Design review of a nanobody against an MmcQ/YjbR family protein

The site on this MmcQ/YjbR family DNA-binding protein from Lactobacillaceae poses a mixed chemical problem. It is built mostly from loops, where aromatic rings lie among arginines, lysines and small polar groups, so a binder has to cover nonpolar surface without leaving charges buried and unpaired. The binder here is a 125-residue nanobody. All structures and binding outcomes below are computed predictions, and none comes from an experiment.

Target sequence: MKREKLFKFIEQKYGVLPETLWEKHPSYCVFRHNRNRKWFGIVMNVKRSSLGISQTGSEDVLDIKLDPETVEIIQNLDGFMPAYHMNKTNWISIRIGKVDDDQIFKLVDKSYKLTK

Starting nanobody: QVQLQESGGGLVQAGGSLRLSCTTSGFTISDYQLSWFRQAPGEEREFVGAIDGSSGSTYYADSVKGRFTISRDNAKNTFYLQMNSLKTEDTAVYYCAAIPGGFTGATSPELFPYWGQGTQVTVSS

Co-folded model of the target and the binder:
Amino acid sequence: MKREKLFKFIEQKYGVLPETLWEKHPSYCVFRHNRNRKWFGIVMNVKRSSLGISQTGSEDVLDIKLDPETVEIIQNLDGFMPAYHMNKTNWISIRIGKVDDDQIFKLVDKSYKLTK
Amino acid sequence: QVQLQESGGGLVQAGGSLRLSCTTSGFTISDYQLSWFRQAPGEEREFVGAIDGSSGSTYYADSVKGRFTISRDNAKNTFYLQMNSLKTEDTAVYYCAAIPGGFTGATSPELFPYWGQGTQVTVSS
Repeated sequence: MKREKLFKFIEQKYGVLPETLWEKHPSYCVFRHNRNRKWFGIVMNVKRSSLGISQTGSEDVLDIKLDPETVEIIQNLDGFMPAYHMNKTNWISIRIGKVDDDQIFKLVDKSYKLTK
Repeated sequence: QVQLQESGGGLVQAGGSLRLSCTTSGFTISDYQLSWFRQAPGEEREFVGAIDGSSGSTYYADSVKGRFTISRDNAKNTFYLQMNSLKTEDTAVYYCAAIPGGFTGATSPELFPYWGQGTQVTVSS
């Protein structure tokens, strides 16, 4: 999935627009609850070498918050990684070009509900 | 303008204690994750710990867990790092940092838009 499809889903379902907090990282987009301003997702374009992937180029990674048991189980599945830039106990990184779209949408919804 | 300033650094013997303060202005700390980082010579900045400015919930790096405690005083726009049972490997420049969003879970320096200038902590054997 391209980030634009993910951003449209989040806007349509939750009424949440992406926020950019970083002039040095214009590709970093954070998704925050409107009410309590807590983060439930961040999308970053990241060099694959920075993710420990032996490939050139960059790709979009989505970080979401999940319960620690789910993080521990899924972090070793294909397309999932220990959280980039975030607490690795409660956050997971998803390679959005490698994971099924409907699975990503379900996991985003879990993150949203967990941070409510 | 958002500003952060560390204080309380110095020389301390191993096994000793030291308390750092970070005074902030230009924002309401209750809406932020407030974090401590440190940088030893020749190394990258590493995450030490964080506190949610609203709830007071904390999270620590494994290397300092049980020895360091973060607290805040929202009325004074100040948060603290209490360092106990100090080791020579705790020697570093300590930085305070802040990011909007309450307890975000951010641990990398690249995600923090606001930083103090740093205070030196030296732990002698």

Residues are numbered sequentially along each chain, not by an antibody scheme. The starting design engages mainly through its third binding loop, CDR3. Binder Ile99, Pro100 and Thr104 gather around target Trp39, the stretch from Gly105 to Glu110 follows target His85 to Asn87, and Leu111 rests against target Trp22, Tyr28 and His85. From CDR2, Tyr59 reaches target Asn87. All replacements are in the binder.

1. The variant with Ile99 to Glu and Glu110 to Pro, both in CDR3, is predicted to bind far less tightly than the starting design. Originally, Ile99 lies against target Trp39, while Glu110 touches and hydrogen-bonds to target His85. The variant cannot be placed reliably, so its contacts are unknown. Putting a charge beside the tryptophan and removing the histidine's partner are both plausible costs, but their effects cannot be separated. The starting design remains the current lead.

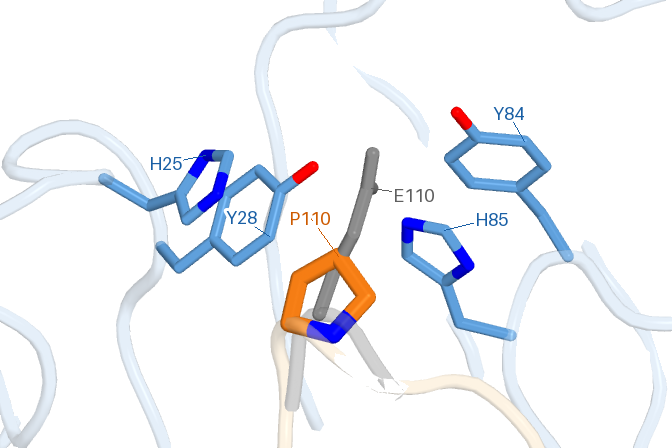
Binder Glu110 to Pro, with the old side chain in gray, the new one in orange, and target His25, Tyr28, Tyr84 and His85 in blue. Here and below, any dashes link polar atoms that lie close in one sampled model; only those that persist from model to model count as bonds in the text.

2. Pro100 to Ser in CDR3, modelled against the target, gives essentially no change in affinity. Proline contacts target Leu21 and makes a backbone hydrogen bond to target Trp39, whereas serine hydrogen-bonds to target Arg32. The new polar contact may roughly repay what is lost. The replacement is not carried forward.

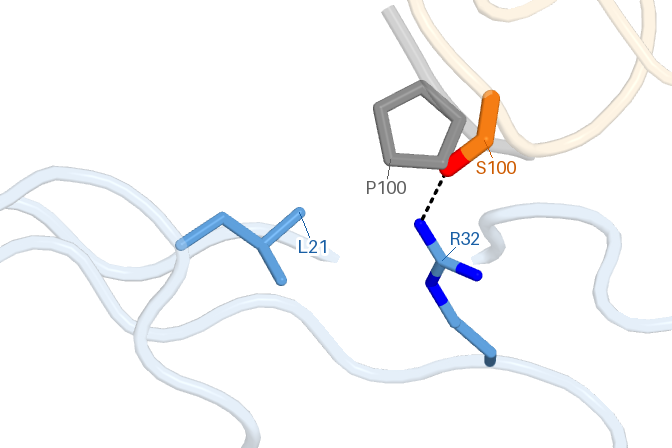
Binder Pro100 to Ser beside target Leu21 and Arg32.

3. If the binder takes on Gly101 to Ala and Leu111 to Arg in CDR3, its predicted engagement with the target is severely impaired. In the current lead, Gly101 only grazes target Arg32, Arg37, Lys38 and Trp39, while Leu111 nestles among target Trp22, Tyr28 and His85, with a backbone hydrogen bond to Trp22. No dependable arrangement emerges for the variant. A long, charged arginine may fit poorly where leucine sits, and alanine may crowd the loop, but neither is tested alone. Both are dropped.

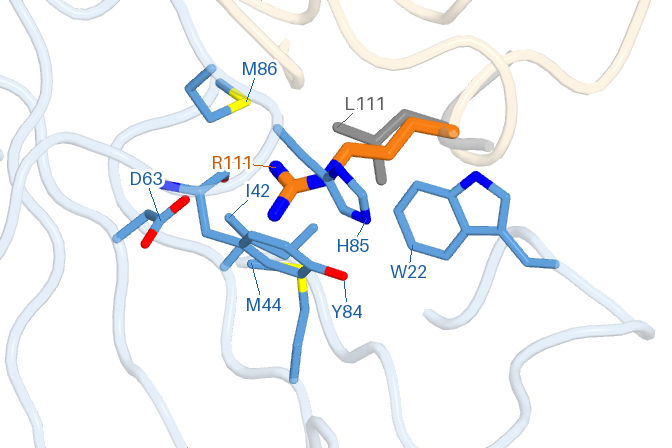
Binder Leu111 to Arg, laid onto the earlier design's pose, among target residues including Trp22, Asp63, Tyr84, His85 and Met86.

4. For the Thr107 to Ile variant, computed affinity rises relative to the current lead. This CDR3 residue keeps its backbone-to-backbone hydrogen bond with target His85 and its contact with target Met86 and Asn87. Threonine's additional bond to the His85 backbone disappears, and binder Tyr59 stops resting on Asn87. Isoleucine is branched like threonine but larger and nonpolar, so it may cover the methionine region well enough to outweigh those losses. This variant becomes the current lead.

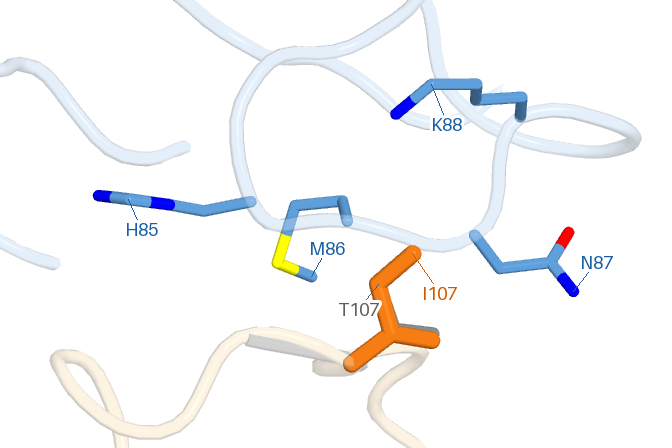
Binder Thr107 to Ile with target His85, Met86, Asn87 and Lys88.

5. The sequence containing Ile99 to Val is predicted to bind the target more tightly. Both side chains lie against target Trp39, so the contacts do not explain the gain. Valine is one carbon smaller and may simply sit more comfortably beside the ring. Val99 joins Ile107 in the current lead.

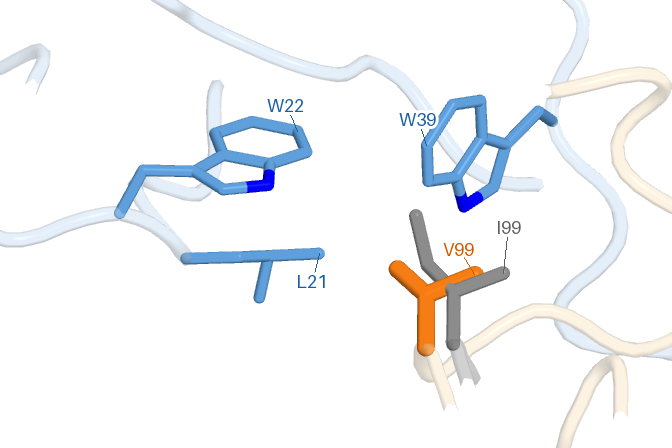
Binder Ile99 to Val near target Leu21, Trp22 and Trp39.

6. The Pro113 to Phe variant is expected to bind much less tightly than the current lead. Proline, near the end of CDR3, only brushes target Leu21 and Trp22, and phenylalanine makes full contact with both. Binder Glu110 also gains a hydrogen bond to target His85, but Pro100 loses target Leu21 and Leu111 loses target Met86. The bulky ring may displace its neighbours, or the loop may need proline's rigidity. Pro113 stays.

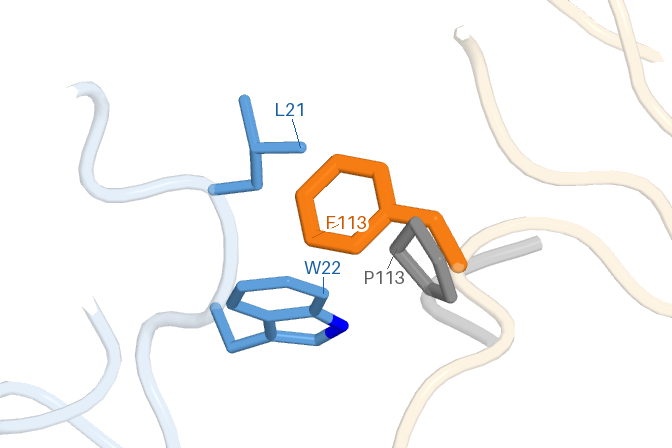
Binder Pro113 to Phe beside target Leu21 and Trp22.

7. Pro109 to Ala brings no appreciable change in predicted affinity. Neither residue holds a lasting contact with the target, although this CDR3 position lies between residues that do. The loop apparently tolerates losing this proline's constraint. The current lead is unchanged.

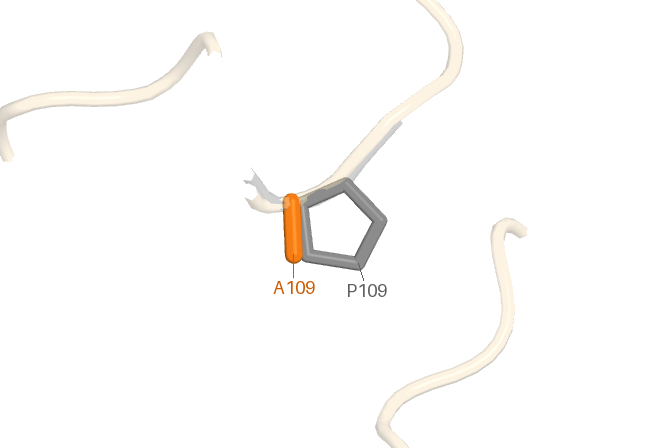
Binder Pro109 to Ala, with no target residue near enough to be drawn.

8. With Val99 to Tyr and Leu111 to Ile, the binder's modelled engagement is greatly weakened. In the current lead, Val99 meets target Trp39, and Leu111 fits against target Trp22, Tyr28, His85 and Met86. The variant's placement is too uncertain to assign new contacts. Tyrosine may be too large, and isoleucine branches closer to the backbone than leucine, which could spoil a close fit. Either or both could be responsible, and neither is kept.

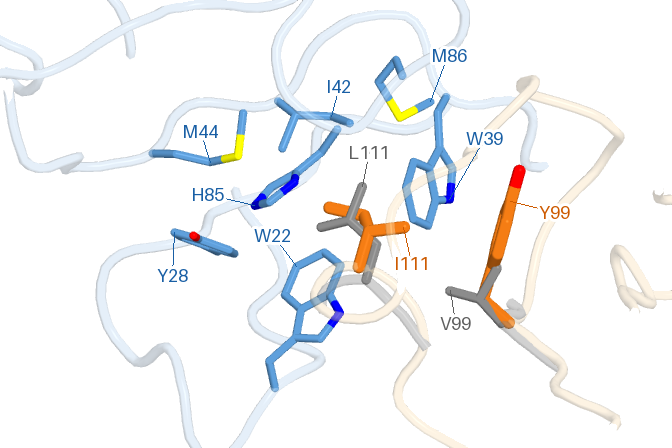
Binder Val99 to Tyr and Leu111 to Ile among target residues including Trp22, Tyr28, Trp39, His85 and Met86.

9. For the variant with Pro100 to Leu and Phe103 to Gly, both in CDR3, predicted affinity rises. Leucine retains the contact with target Leu21 and the backbone bond to target Trp39, and also lies against target Arg32. Position 103 has no persistent target contact before or after. Binder Thr104 gives up its contact with Trp39 and its backbone bond to target Trp91. Meanwhile CDR2 engages more fully: Asp52 forms a salt bridge with target Lys38, Ser54 hydrogen-bonds to the same lysine, and Tyr59 hydrogen-bonds to target Thr89. This suggests that the loops settle differently, though neither replacement can be credited alone. Both enter the current lead.

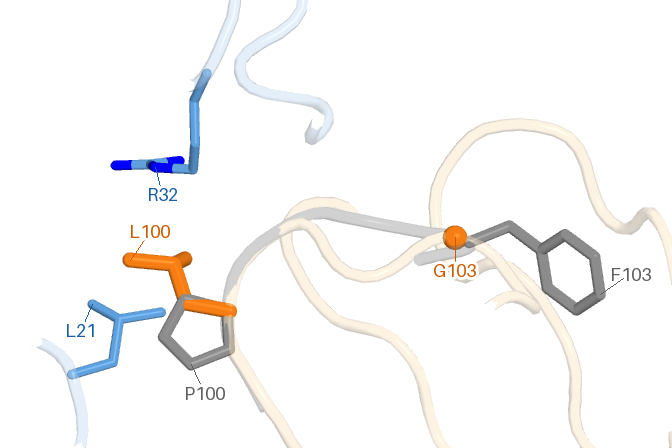
Binder Pro100 to Leu and Phe103 to Gly, with target Leu21 and Arg32.

10. The sequence containing Gly105 to Asp in CDR3 is computed to bind about as tightly as the current lead. Aspartate keeps the backbone bond with target Asn87, adds a salt bridge to target Lys65, and both touches and hydrogen-bonds to target Trp91. Binder Leu111 regains target Met86. However, binder Tyr59 and Thr104 lose their bonds to target Thr89 and Asn87 respectively, and Glu110 leaves target His25. Gains and losses appear to cancel, and Gly105 is retained.

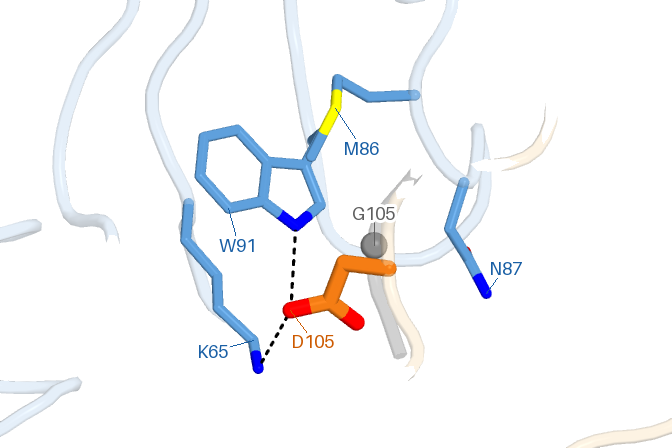
Binder Gly105 to Asp with target Lys65, Met86, Asn87 and Trp91.

11. The Val99 to Lys variant is predicted to bind far more weakly than the current lead. Lysine still lies against target Trp39, but binder Gly101 loses its backbone bond with that tryptophan and Ala106 no longer touches it. Binder Ser54 also loses its bond to target Lys38, while Tyr59 gains packing against target Thr89. A long, charged side chain probably disturbs the fit around Trp39 that compact valine allows. Val99 stays.

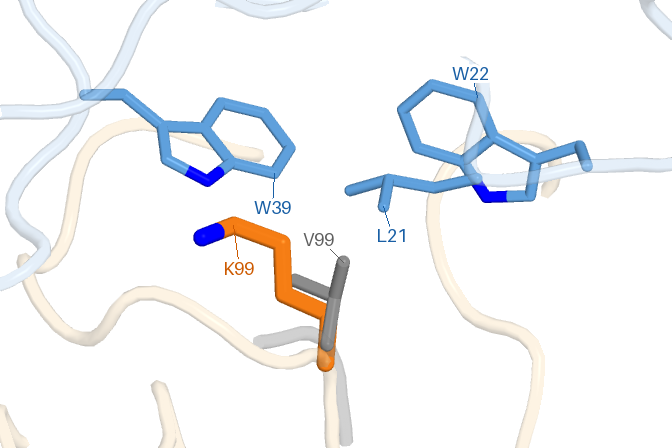
Binder Val99 to Lys near target Leu21, Trp22 and Trp39.

12. Asp52 to Lys in CDR2, modelled against the target, gives a loss in affinity. The salt bridge with target Lys38 gives way to positive charges close together, and binder Ser54 loses its hydrogen bond to that lysine. Exchanging attraction for repulsion is the likely cause. The current lead keeps Asp52.

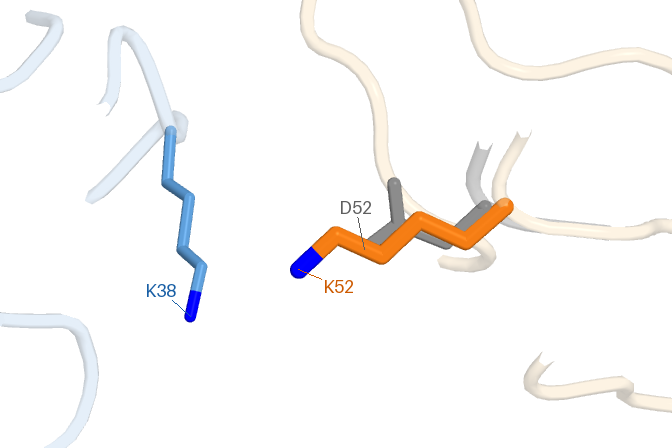
Binder Asp52 to Lys beside target Lys38.

13. If CDR3 takes on Thr104 to Leu and Ser108 to Tyr, engagement is expected to suffer badly. Position 104 keeps its backbone bond to target Asn87. Tyrosine at 108 still touches target His85 but lacks serine's hydrogen bonds to it, including the backbone pairing. Elsewhere, binder Glu110 gains a bond to target Tyr28, and Tyr59 loses its bond to target Thr89. The contacts point toward disruption at His85, although a cost from Leu104 cannot be excluded. Neither replacement is kept.

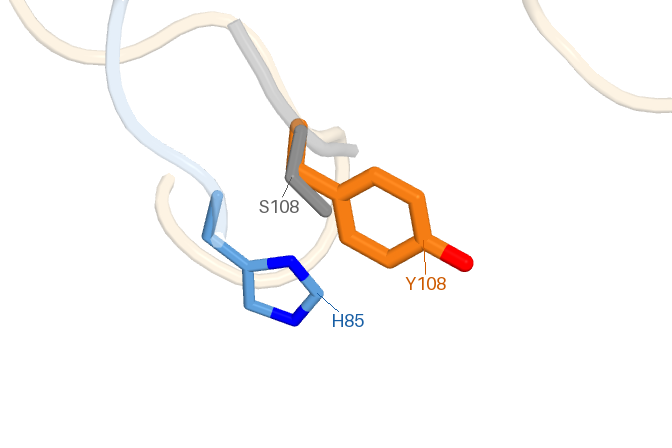
Binder Ser108 to Tyr beside target His85.

14. For the Gly101 to Phe variant, computed affinity falls steeply. Glycine pairs backbone to backbone with target Trp39. Phenylalanine still bonds to that residue through its own backbone and adds contact with target Arg32 and Arg37, but binder Asp52 and Ser54 both lose target Lys38, and Ala106 loses Trp39. Making room for the ring seems to cost more than its contacts return. Gly101 stays.

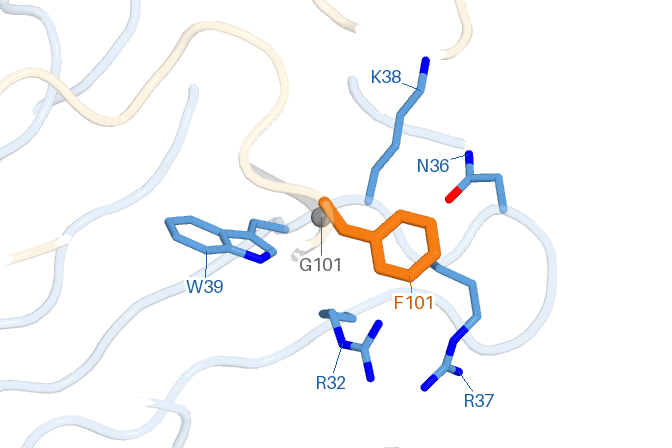
Binder Gly101 to Phe with target Arg32, Asn36, Arg37, Lys38 and Trp39.

15. The sequence containing Leu100 to Glu is predicted to bind with roughly unchanged strength. Glutamate keeps the backbone bond to target Trp39 and exchanges leucine's packing against target Leu21 and Arg32 for a salt bridge and a backbone bond to Arg32. Binder Tyr59 loses its bond to target Thr89, and Glu110 no longer rests on target His85. Charge pairing appears to be a fair trade for nonpolar contact here, and the current lead keeps Leu100.

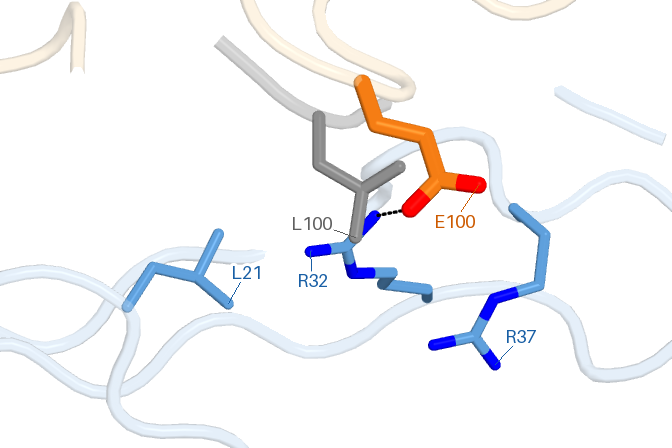
Binder Leu100 to Glu with target Leu21, Arg32 and Arg37.

The best design overall is variant 9, which carries Ile99 to Val, Pro100 to Leu, Phe103 to Gly and Thr107 to Ile. It is predicted to bind far better than the starting nanobody, and its interface is modelled with confidence.

Final nanobody: QVQLQESGGGLVQAGGSLRLSCTTSGFTISDYQLSWFRQAPGEEREFVGAIDGSSGSTYYADSVKGRFTISRDNAKNTFYLQMNSLKTEDTAVYYCAAVLGGGTGAISPELFPYWGQGTQVTVSS

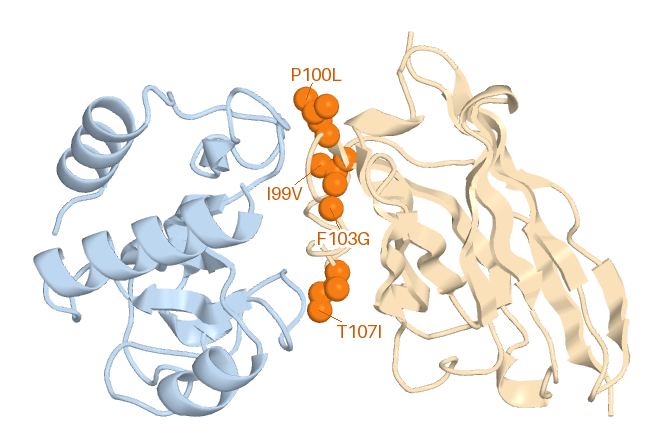
The whole final complex, with the target in pale blue, the binder in pale orange, and side chains that differ from the start as orange spheres.

The predictions favor a binder whose CDR3 hydrogen-bonds to the backbone of target Trp39, His85 and Asn87 and places modest nonpolar side chains alongside. In the binder, that means compact valine at 99 and isoleucine in preference to threonine at 107, with glycine at 101 and alanine at 106 close to target Trp39. Binder Leu111 among the target's aromatic rings, and Ser108 and Glu110 at target His85, are worth preserving, though the evidence for each comes from paired replacements. In CDR2, the predictions favor an acidic residue at 52 facing target Lys38, supported by Ser54.

Binder position 100 accepts either nonpolar or polar partners for target Arg32, and its leucine is favored together with glycine at 103. Aspartate at 105 and alanine at 109 are tolerated without predicted gain. The replacements to avoid are lysine at 52 or 99 and a bulky ring at 101 or 113. In these models, such rings add contacts of their own while established contacts elsewhere are lost.